Researcher: The target is a carrier domain-containing protein from Actinomycetes.

Target sequence: MPGTTTTDRARIVAEISAALHDVLDYDLPELTEDSRLFDELGLDSTGVFEMLMRLEESLDIEFDTDSLEMAHFASVRSLTDFIAAESGARG

Starting nanobody, numbered sequentially along the chain: QVQLVESGGGLVQPGGSLRLSCAASGRFIKFLPMNWVRQPPGKGLEWVSGINADSSEKTYADSVEGRFTIIRDNDKKMVYLQMTSLKTEDTAVYYCARTEGLIGRLVYEGQGTQVTVSS

The predicted pose of the binder on its target:
């Protein structure tokens, strides 16, 4: 599919949303880019680990673990922005 | 796929000290809470200690509190259990364990390291 050299922002958001549904394993509210992962959705550090494993596979990317911080998981937006910057993706 | 390799066990007299090491490999280990569990001879596993990702929260079983200290070094991908004032009741195979899933079930895959406290 198109976008193998640049990951589309919409695809990043979609894959984050899918990972959240899998990792959190309850009926999530409607997700937006402003959804907060920790204190709104209940993500914890084990969930961060599981999301990262799923996102590397689904987006076919390799995160730089030295640059990753918990703050990147503050919201759907912050994680999307981080992934887009790391991969050079431009939506 | 996280791998955990324990070391540092040995034979020690009561009142002695020992430091166990856990070498962790795999991606994103710095985000995982880490734990020590142990299996005394002829008994099931019991939880010993836990530490969260940034070391801001450390927890201990009542039986070891004040004697054991859990430590992690995310740069070196190491977790330690510093044991002091050892008792014969501390004799066990010690395992390093990580959490998995939202409810935090413990997973251990290493061979463990034997600690024997005997006079």
């Amino acid at each position: 599919m198109p976008g193998t050299t640049t990951t589309d922002r919409a695809r990043i958001v979609a894959e984050i949303s899918a990972a959240l549904h899998d990792v959190l394993d309850y009926d999530l509210p409607e997700l937006t880019e402003d959804s907060r992962l920790f204190d709104e959705l209940g993500l914890d550090s084990t969930g961060v680990f599981e999301m990262l494993m799923r996102l590397e596979e689904s987006l076919d990317i390799e995160f730089d673990t030295d640059s990753l911080e918990m703050a990147h998981f503050a919201s759907v937006r912050s994680l999307t922005d981080f992934i887009a910057a790391e991969s050079g993706a431009r939506g | 796929q996280v791998q955990l390799v324990e070391s540092g066990g040995g034979l020690v007299q009561p009142g002695g000290s020992l430091r166990l090491s856990c070498a962790a490999s795999g991606r994103f280990i710095k985000f995982l809470p880490m734990n020590w569990v142990r299996q005394p001879p002829g008994k099931g596993l019991e939880w010993v200690s836990g530490i969260n990702a940034d070391s801001s929260e450390k927890t201990y079983a009542d039986s070891v509190e004040g004697r054991f200290t859990i430590i992690r070094d995310n740069d070196k991908k190491m977790v330690y259990l510093q044991m002091t004032s050892l008792k014969t009741e501390d004799t066990a195979v010690y395992y390093c364990a990580r959490t998995e899933g939202l409810i935090g079930r413990l997973v251990y895959e290493g061979q463990g390291t034997q600690v024997t406290v005997s006079s």

Modeller: All the structures and binding outcomes here are computed predictions, not measurements.

Researcher: The first trial is S55G, in the binder's CDR2 loop. How does it fare?

Modeller: It far outperforms the start in silico and becomes the working design. Neither serine nor glycine makes a lasting contact with the target, so contacts don't explain the gain. Glycine allows backbone angles that serine disfavors, which may help the loop settle.

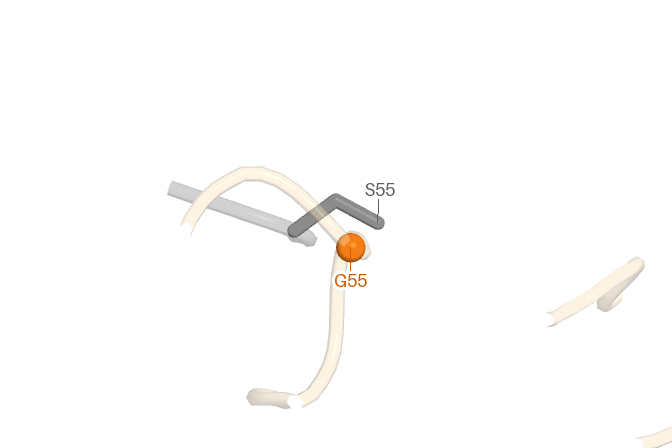
Close-up of S55G, with the old side chain gray and the new residue orange; target residues, blue in close-ups, are too distant to appear. Dashes in these pictures mark polar contacts in a single prediction; only those that persist from model to model count as bonds in the text.

Researcher: What about L32M, in CDR1?

Modeller: By the model, it is far less likely to bind than the working design. Binder Leu32 rests against target Thr46 and Phe49, whereas the methionine variant cannot be placed reliably. Both side chains are hydrophobic, so leucine's compact, branched shape may be what matters.

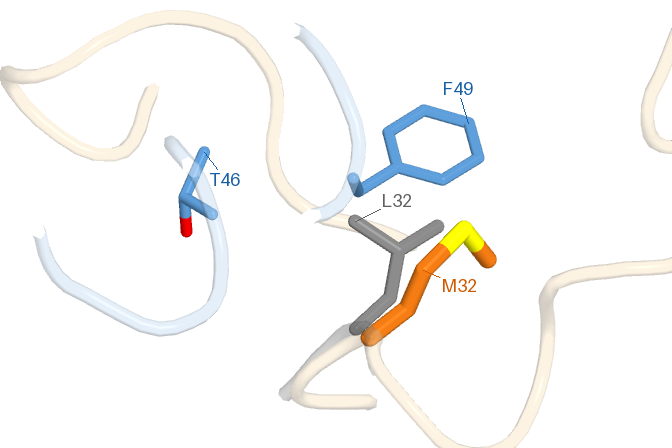
L32M beside target Thr46 and Phe49.

Researcher: And K30L, in the same loop?

Modeller: It underperforms by a wide margin in silico. Binder Lys30 hydrogen-bonds to the backbone of target Thr65 and Leu68 and also lies against Thr65. Leucine's side chain cannot donate hydrogen bonds, which may be why no dependable complex emerges.

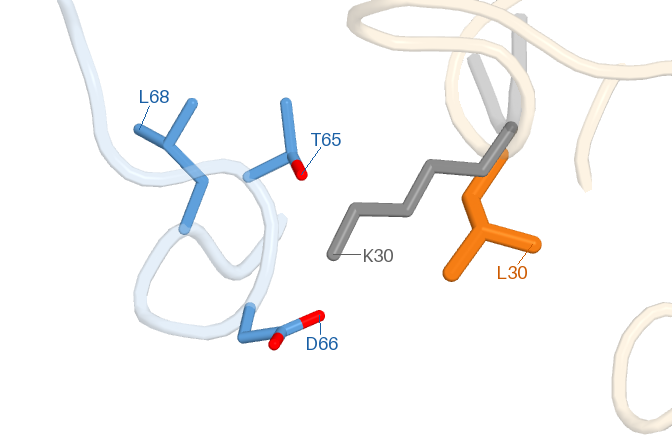
K30L with target Thr65, Asp66 and Leu68.

Researcher: What does R98L do, at the base of CDR3?

Modeller: It makes binding much less likely, by the model. Binder Arg98 only grazes target Phe49, and leucine has no persistent contact. Further along the loop, though, binder Thr99 loses its hydrogen bond to target Thr46, and binder Leu102 loses its packing against target Leu24. Arginine may therefore support the shape of CDR3.

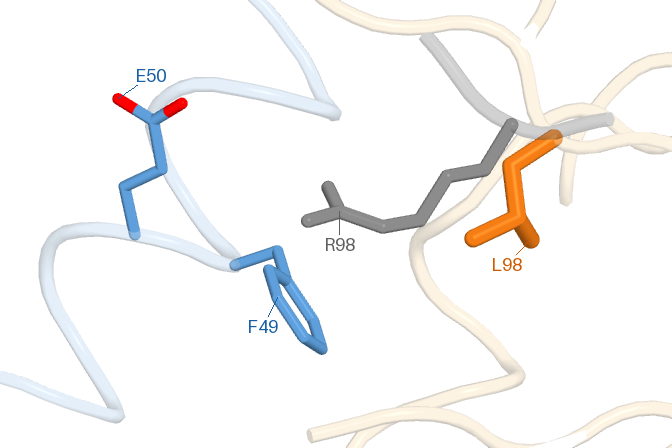
R98L near target Phe49 and Glu50.

Researcher: Back in CDR1, how does R27Q compare?

Modeller: In silico, it greatly underperforms the working design. Binder Arg27 forms salt bridges with target Glu56 and Glu62 and a hydrogen bond to the backbone of target Phe63. With glutamine, the binding arrangement is uncertain. Glutamine can hydrogen-bond but is shorter and neutral, which suggests this acidic patch needs charge, reach or both.

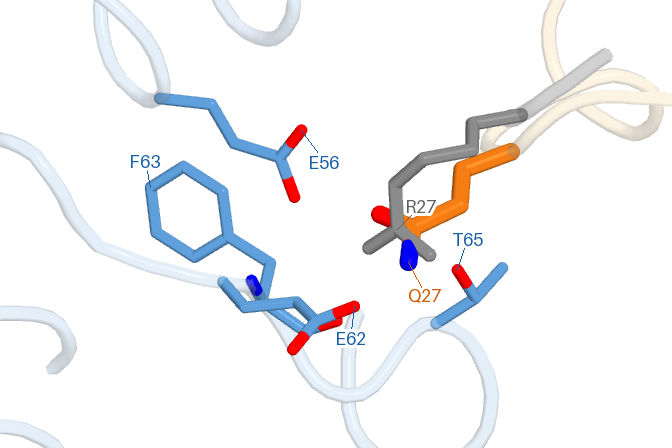
R27Q with target Glu56, Glu62, Phe63 and Thr65.

Researcher: What happens with F31S, also in CDR1?

Modeller: The variant is far less likely to bind, by the model. Binder Phe31 nestles among target Val48, Leu52, Leu68 and Met70, while its backbone hydrogen-bonds to target Ser45. The serine variant has no trustworthy placement, probably because a small polar side chain leaves that hydrophobic surface uncovered.

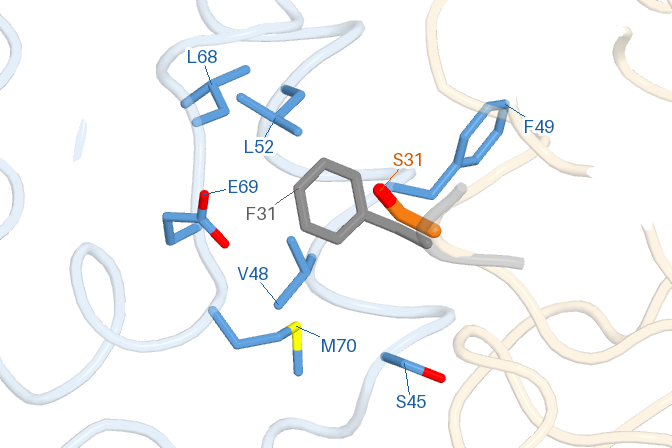
F31S laid onto the earlier design's pose, with target Ser45, Val48, Leu52, Leu68 and Met70.

Researcher: And a larger side chain next door, with L32W?

Modeller: That heavily underperforms in silico. Binder Leu32's packing against target Thr46 and Phe49 gives way to an unresolved interface. Tryptophan may be too bulky, and together with methionine it suggests a site that selects for shape as well as hydrophobicity.

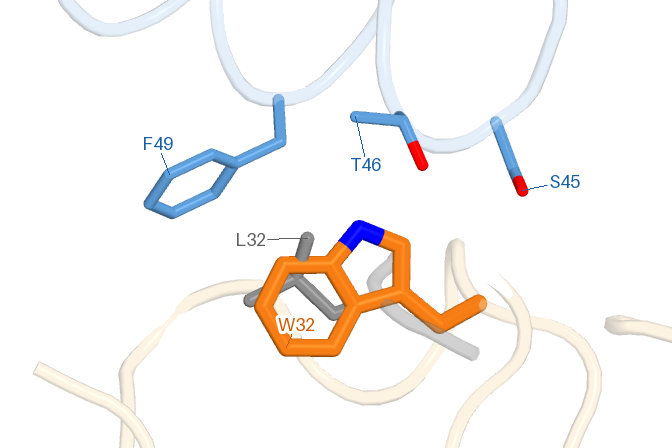
L32W beside target Ser45, Thr46 and Phe49.

Researcher: How about T99P, in CDR3?

Modeller: It is about as likely to bind, by the model, and the working design keeps threonine. Binder Thr99 hydrogen-bonds to target Thr46, while proline leans against that same residue. The packing may compensate for the lost bond.

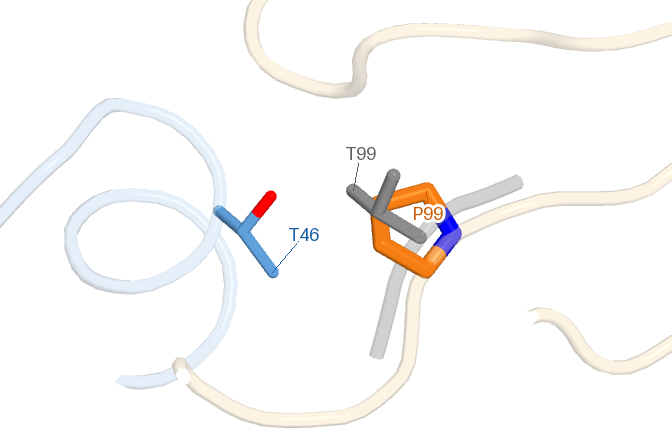
T99P next to target Thr46.

Researcher: What does R27M give in CDR1?

Modeller: A design that underperforms badly in silico. Methionine is long and flexible, but it cannot replace binder Arg27's salt bridges to target Glu56 and Glu62 or its bond to the target backbone. No convincing complex is predicted, so a long side chain alone seems insufficient.

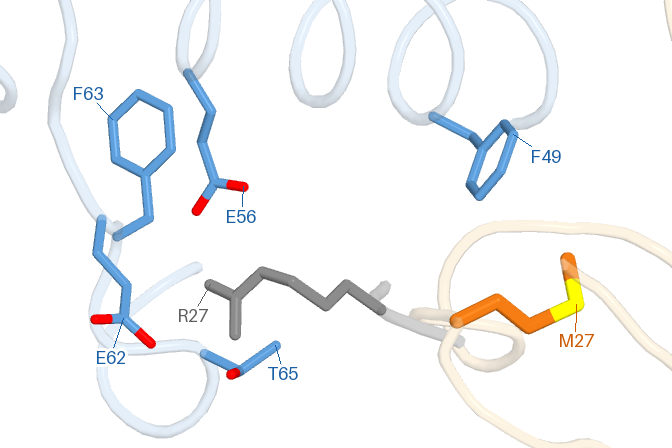
R27M laid onto the earlier design's pose, with target Phe49, Glu56, Glu62, Phe63 and Thr65.

Researcher: And A53D, in CDR2?

Modeller: It performs about level with the working design in silico and is not carried forward. Binder Ala53 just brushes target Ser45. Aspartate makes fuller contact there, and binder Pro33 gains packing against target Thr46. Added contacts need not improve predicted binding; here the cost of drawing a charge partly out of water may offset them.

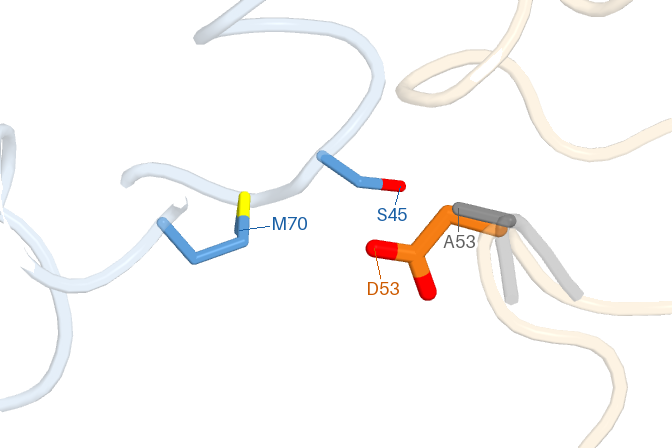
A53D with target Ser45 and Met70.

Researcher: What follows from reversing a CDR1 charge with R27D?

Modeller: Binding becomes far less likely, by the model. Where binder Arg27 pairs with target Glu56 and Glu62, aspartate offers a short, negative side chain, and the variant has no reliable position on the target. Repulsion may contribute, but the neutral replacements suggest that losing arginine's interactions is damaging enough.

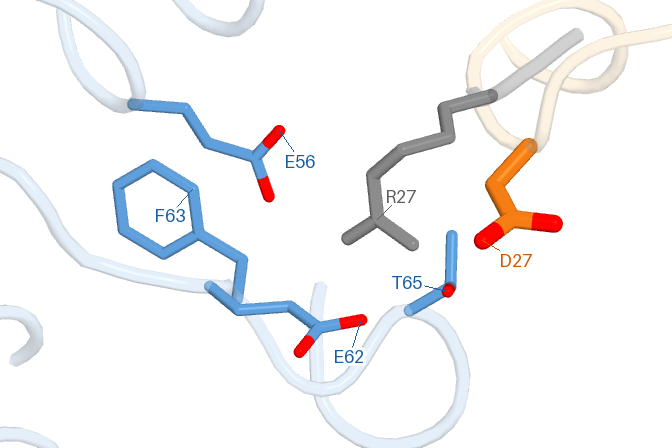
R27D laid onto the earlier design's pose, with target Glu56, Glu62, Phe63 and Thr65.

Researcher: How does F28S fare, one position along?

Modeller: It sharply underperforms in silico. Binder Phe28 lies against target Phe49, Leu52, Met53 and Glu56 on a helix, and Phe63 and Leu68 in loops. Serine is probably too small and polar to span this largely hydrophobic pocket, and the resulting complex is too uncertain to describe.

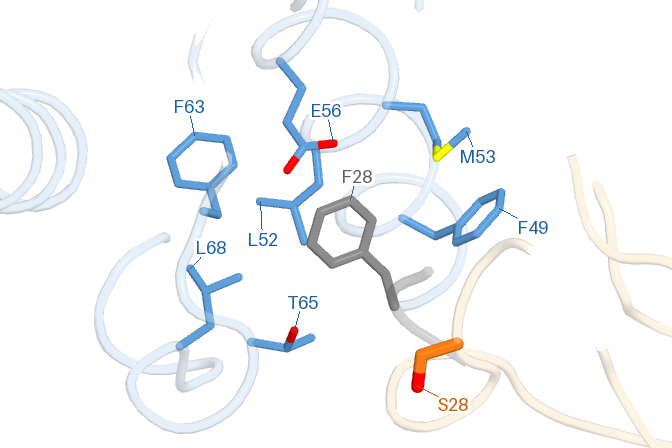
F28S laid onto the earlier design's pose, with target Phe49, Leu52, Met53, Glu56, Phe63 and Leu68.

Researcher: Staying in CDR1, what about K30E?

Modeller: By the model, this variant is much less likely to bind. Binder Lys30's amine can donate hydrogen bonds to the backbone carbonyls of target Thr65 and Leu68. Glutamate cannot, and its charge would suit those oxygens poorly, which may explain the lack of a well-defined binding mode.

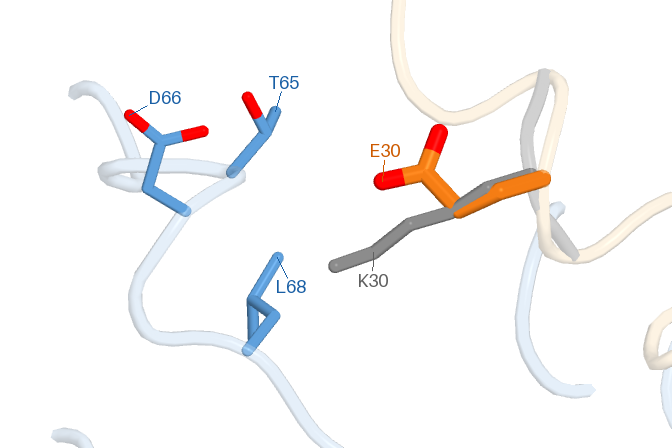
K30E near target Thr65, Asp66 and Leu68.

Researcher: What does L102S do, in CDR3?

Modeller: It outperforms in silico and joins S55G in the working design. Binder Leu102 sits against target Leu24, while serine only skims target Val23 and Asp25. The contacts don't account for the gain, though a small polar residue may be more comfortable near that aspartate.

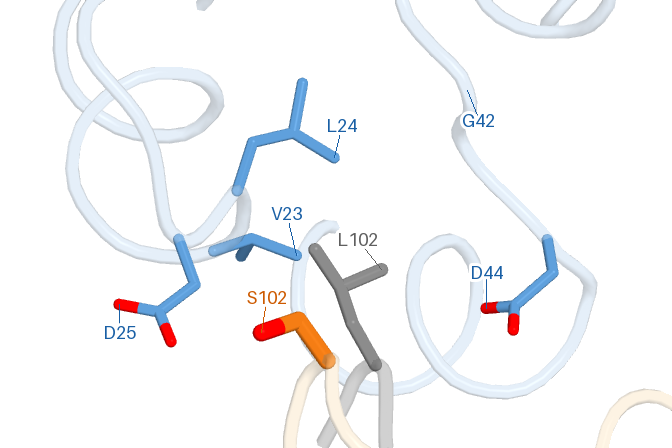
L102S with target Val23, Leu24, Asp25, Gly42 and Asp44.

Researcher: And F28H, in CDR1?

Modeller: The model finds it roughly as likely to bind as the working design, so phenylalanine stays. Histidine keeps the contacts with target Phe49, Leu52 and Phe63 and loses those with Met53 and Leu68. It also meets target Thr65 and hydrogen-bonds to both Thr65 and Glu56. Set beside serine's result, this suggests a flat ring matters, with polar bonds able to replace some hydrophobic packing.

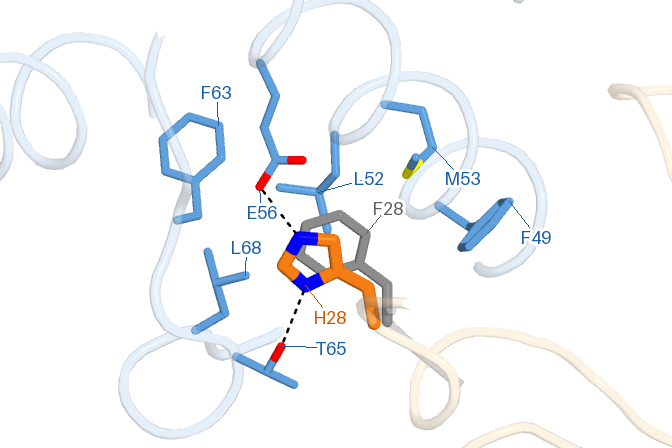
F28H among target Phe49, Leu52, Met53, Glu56, Phe63, Thr65 and Leu68.

Researcher: How does A53Y compare, in CDR2?

Modeller: It is more likely to bind, by the model, and enters the working design. Where binder Ala53 hardly reaches target Ser45, tyrosine presses against both Ser45 and Met70. Aspartate reaches Ser45 without benefit, so the gain plausibly comes from an uncharged ring extending to the methionine.

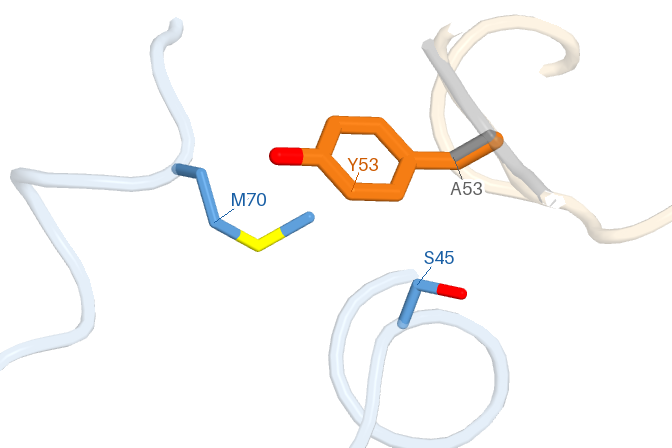
A53Y beside target Ser45 and Met70.

Researcher: What happens with K30P, in CDR1?

Modeller: It underperforms in silico, so lysine stays. Binder Lys30 hydrogen-bonds to and lies against target Thr65 and Leu68. Proline holds no stable target contact, although binder Pro33 gains one with target Ser45. Like leucine and glutamate, proline lacks lysine's donor group, a likely cause of the loss. Its drop is smaller than theirs, but the working design differs, so they aren't directly comparable.

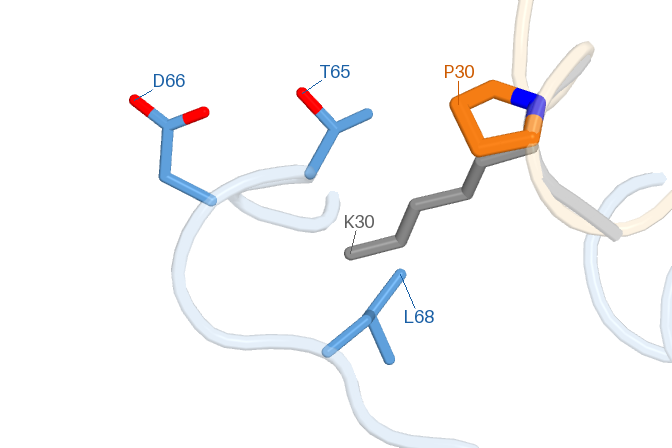
K30P with target Thr65, Asp66 and Leu68.

Researcher: Which design comes out best overall?

Modeller: The one carrying S55G, L102S and A53Y. It far outperforms the start in silico, and its interface is predicted with confidence.

Final sequence: QVQLVESGGGLVQPGGSLRLSCAASGRFIKFLPMNWVRQPPGKGLEWVSGINYDGSEKTYADSVEGRFTIIRDNDKKMVYLQMTSLKTEDTAVYYCARTEGSIGRLVYEGQGTQVTVSS

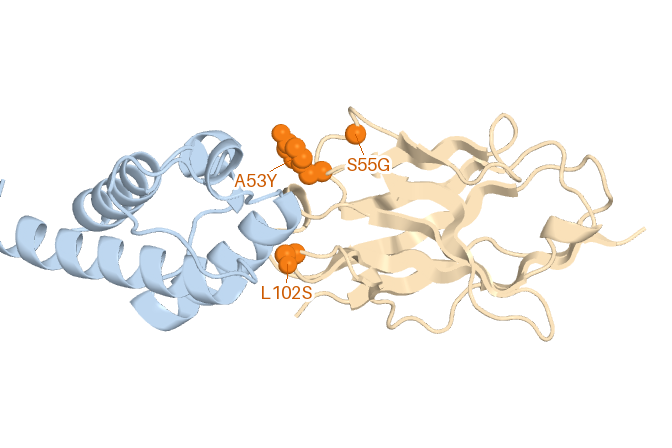
The whole final complex, with the target pale blue, the binder pale orange and the side chains that differ from the start as orange spheres.

Researcher: What does this target want from a binder?

Modeller: The predictions favor an interface carried by the binder's CDR1. Position 27 calls for arginine, long and positive, facing target Glu56 and Glu62, and position 30 for lysine, donating hydrogen bonds to the target backbone. The target's hydrophobic surface favors a ring at binder position 28, either phenylalanine or histidine, along with phenylalanine at 31 and leucine at 32.

Elsewhere on the binder, they favor tyrosine at 53 reaching target Met70, glycine at 55 and a small, polar serine at 102. Arginine is preferred at 98, perhaps as loop support, while 99 accepts threonine or proline. They disfavor removing or reversing the positive charge at 27 or 30, shrinking the rings at 28 or 31 to serine, putting methionine or tryptophan at 32, and placing leucine at 98.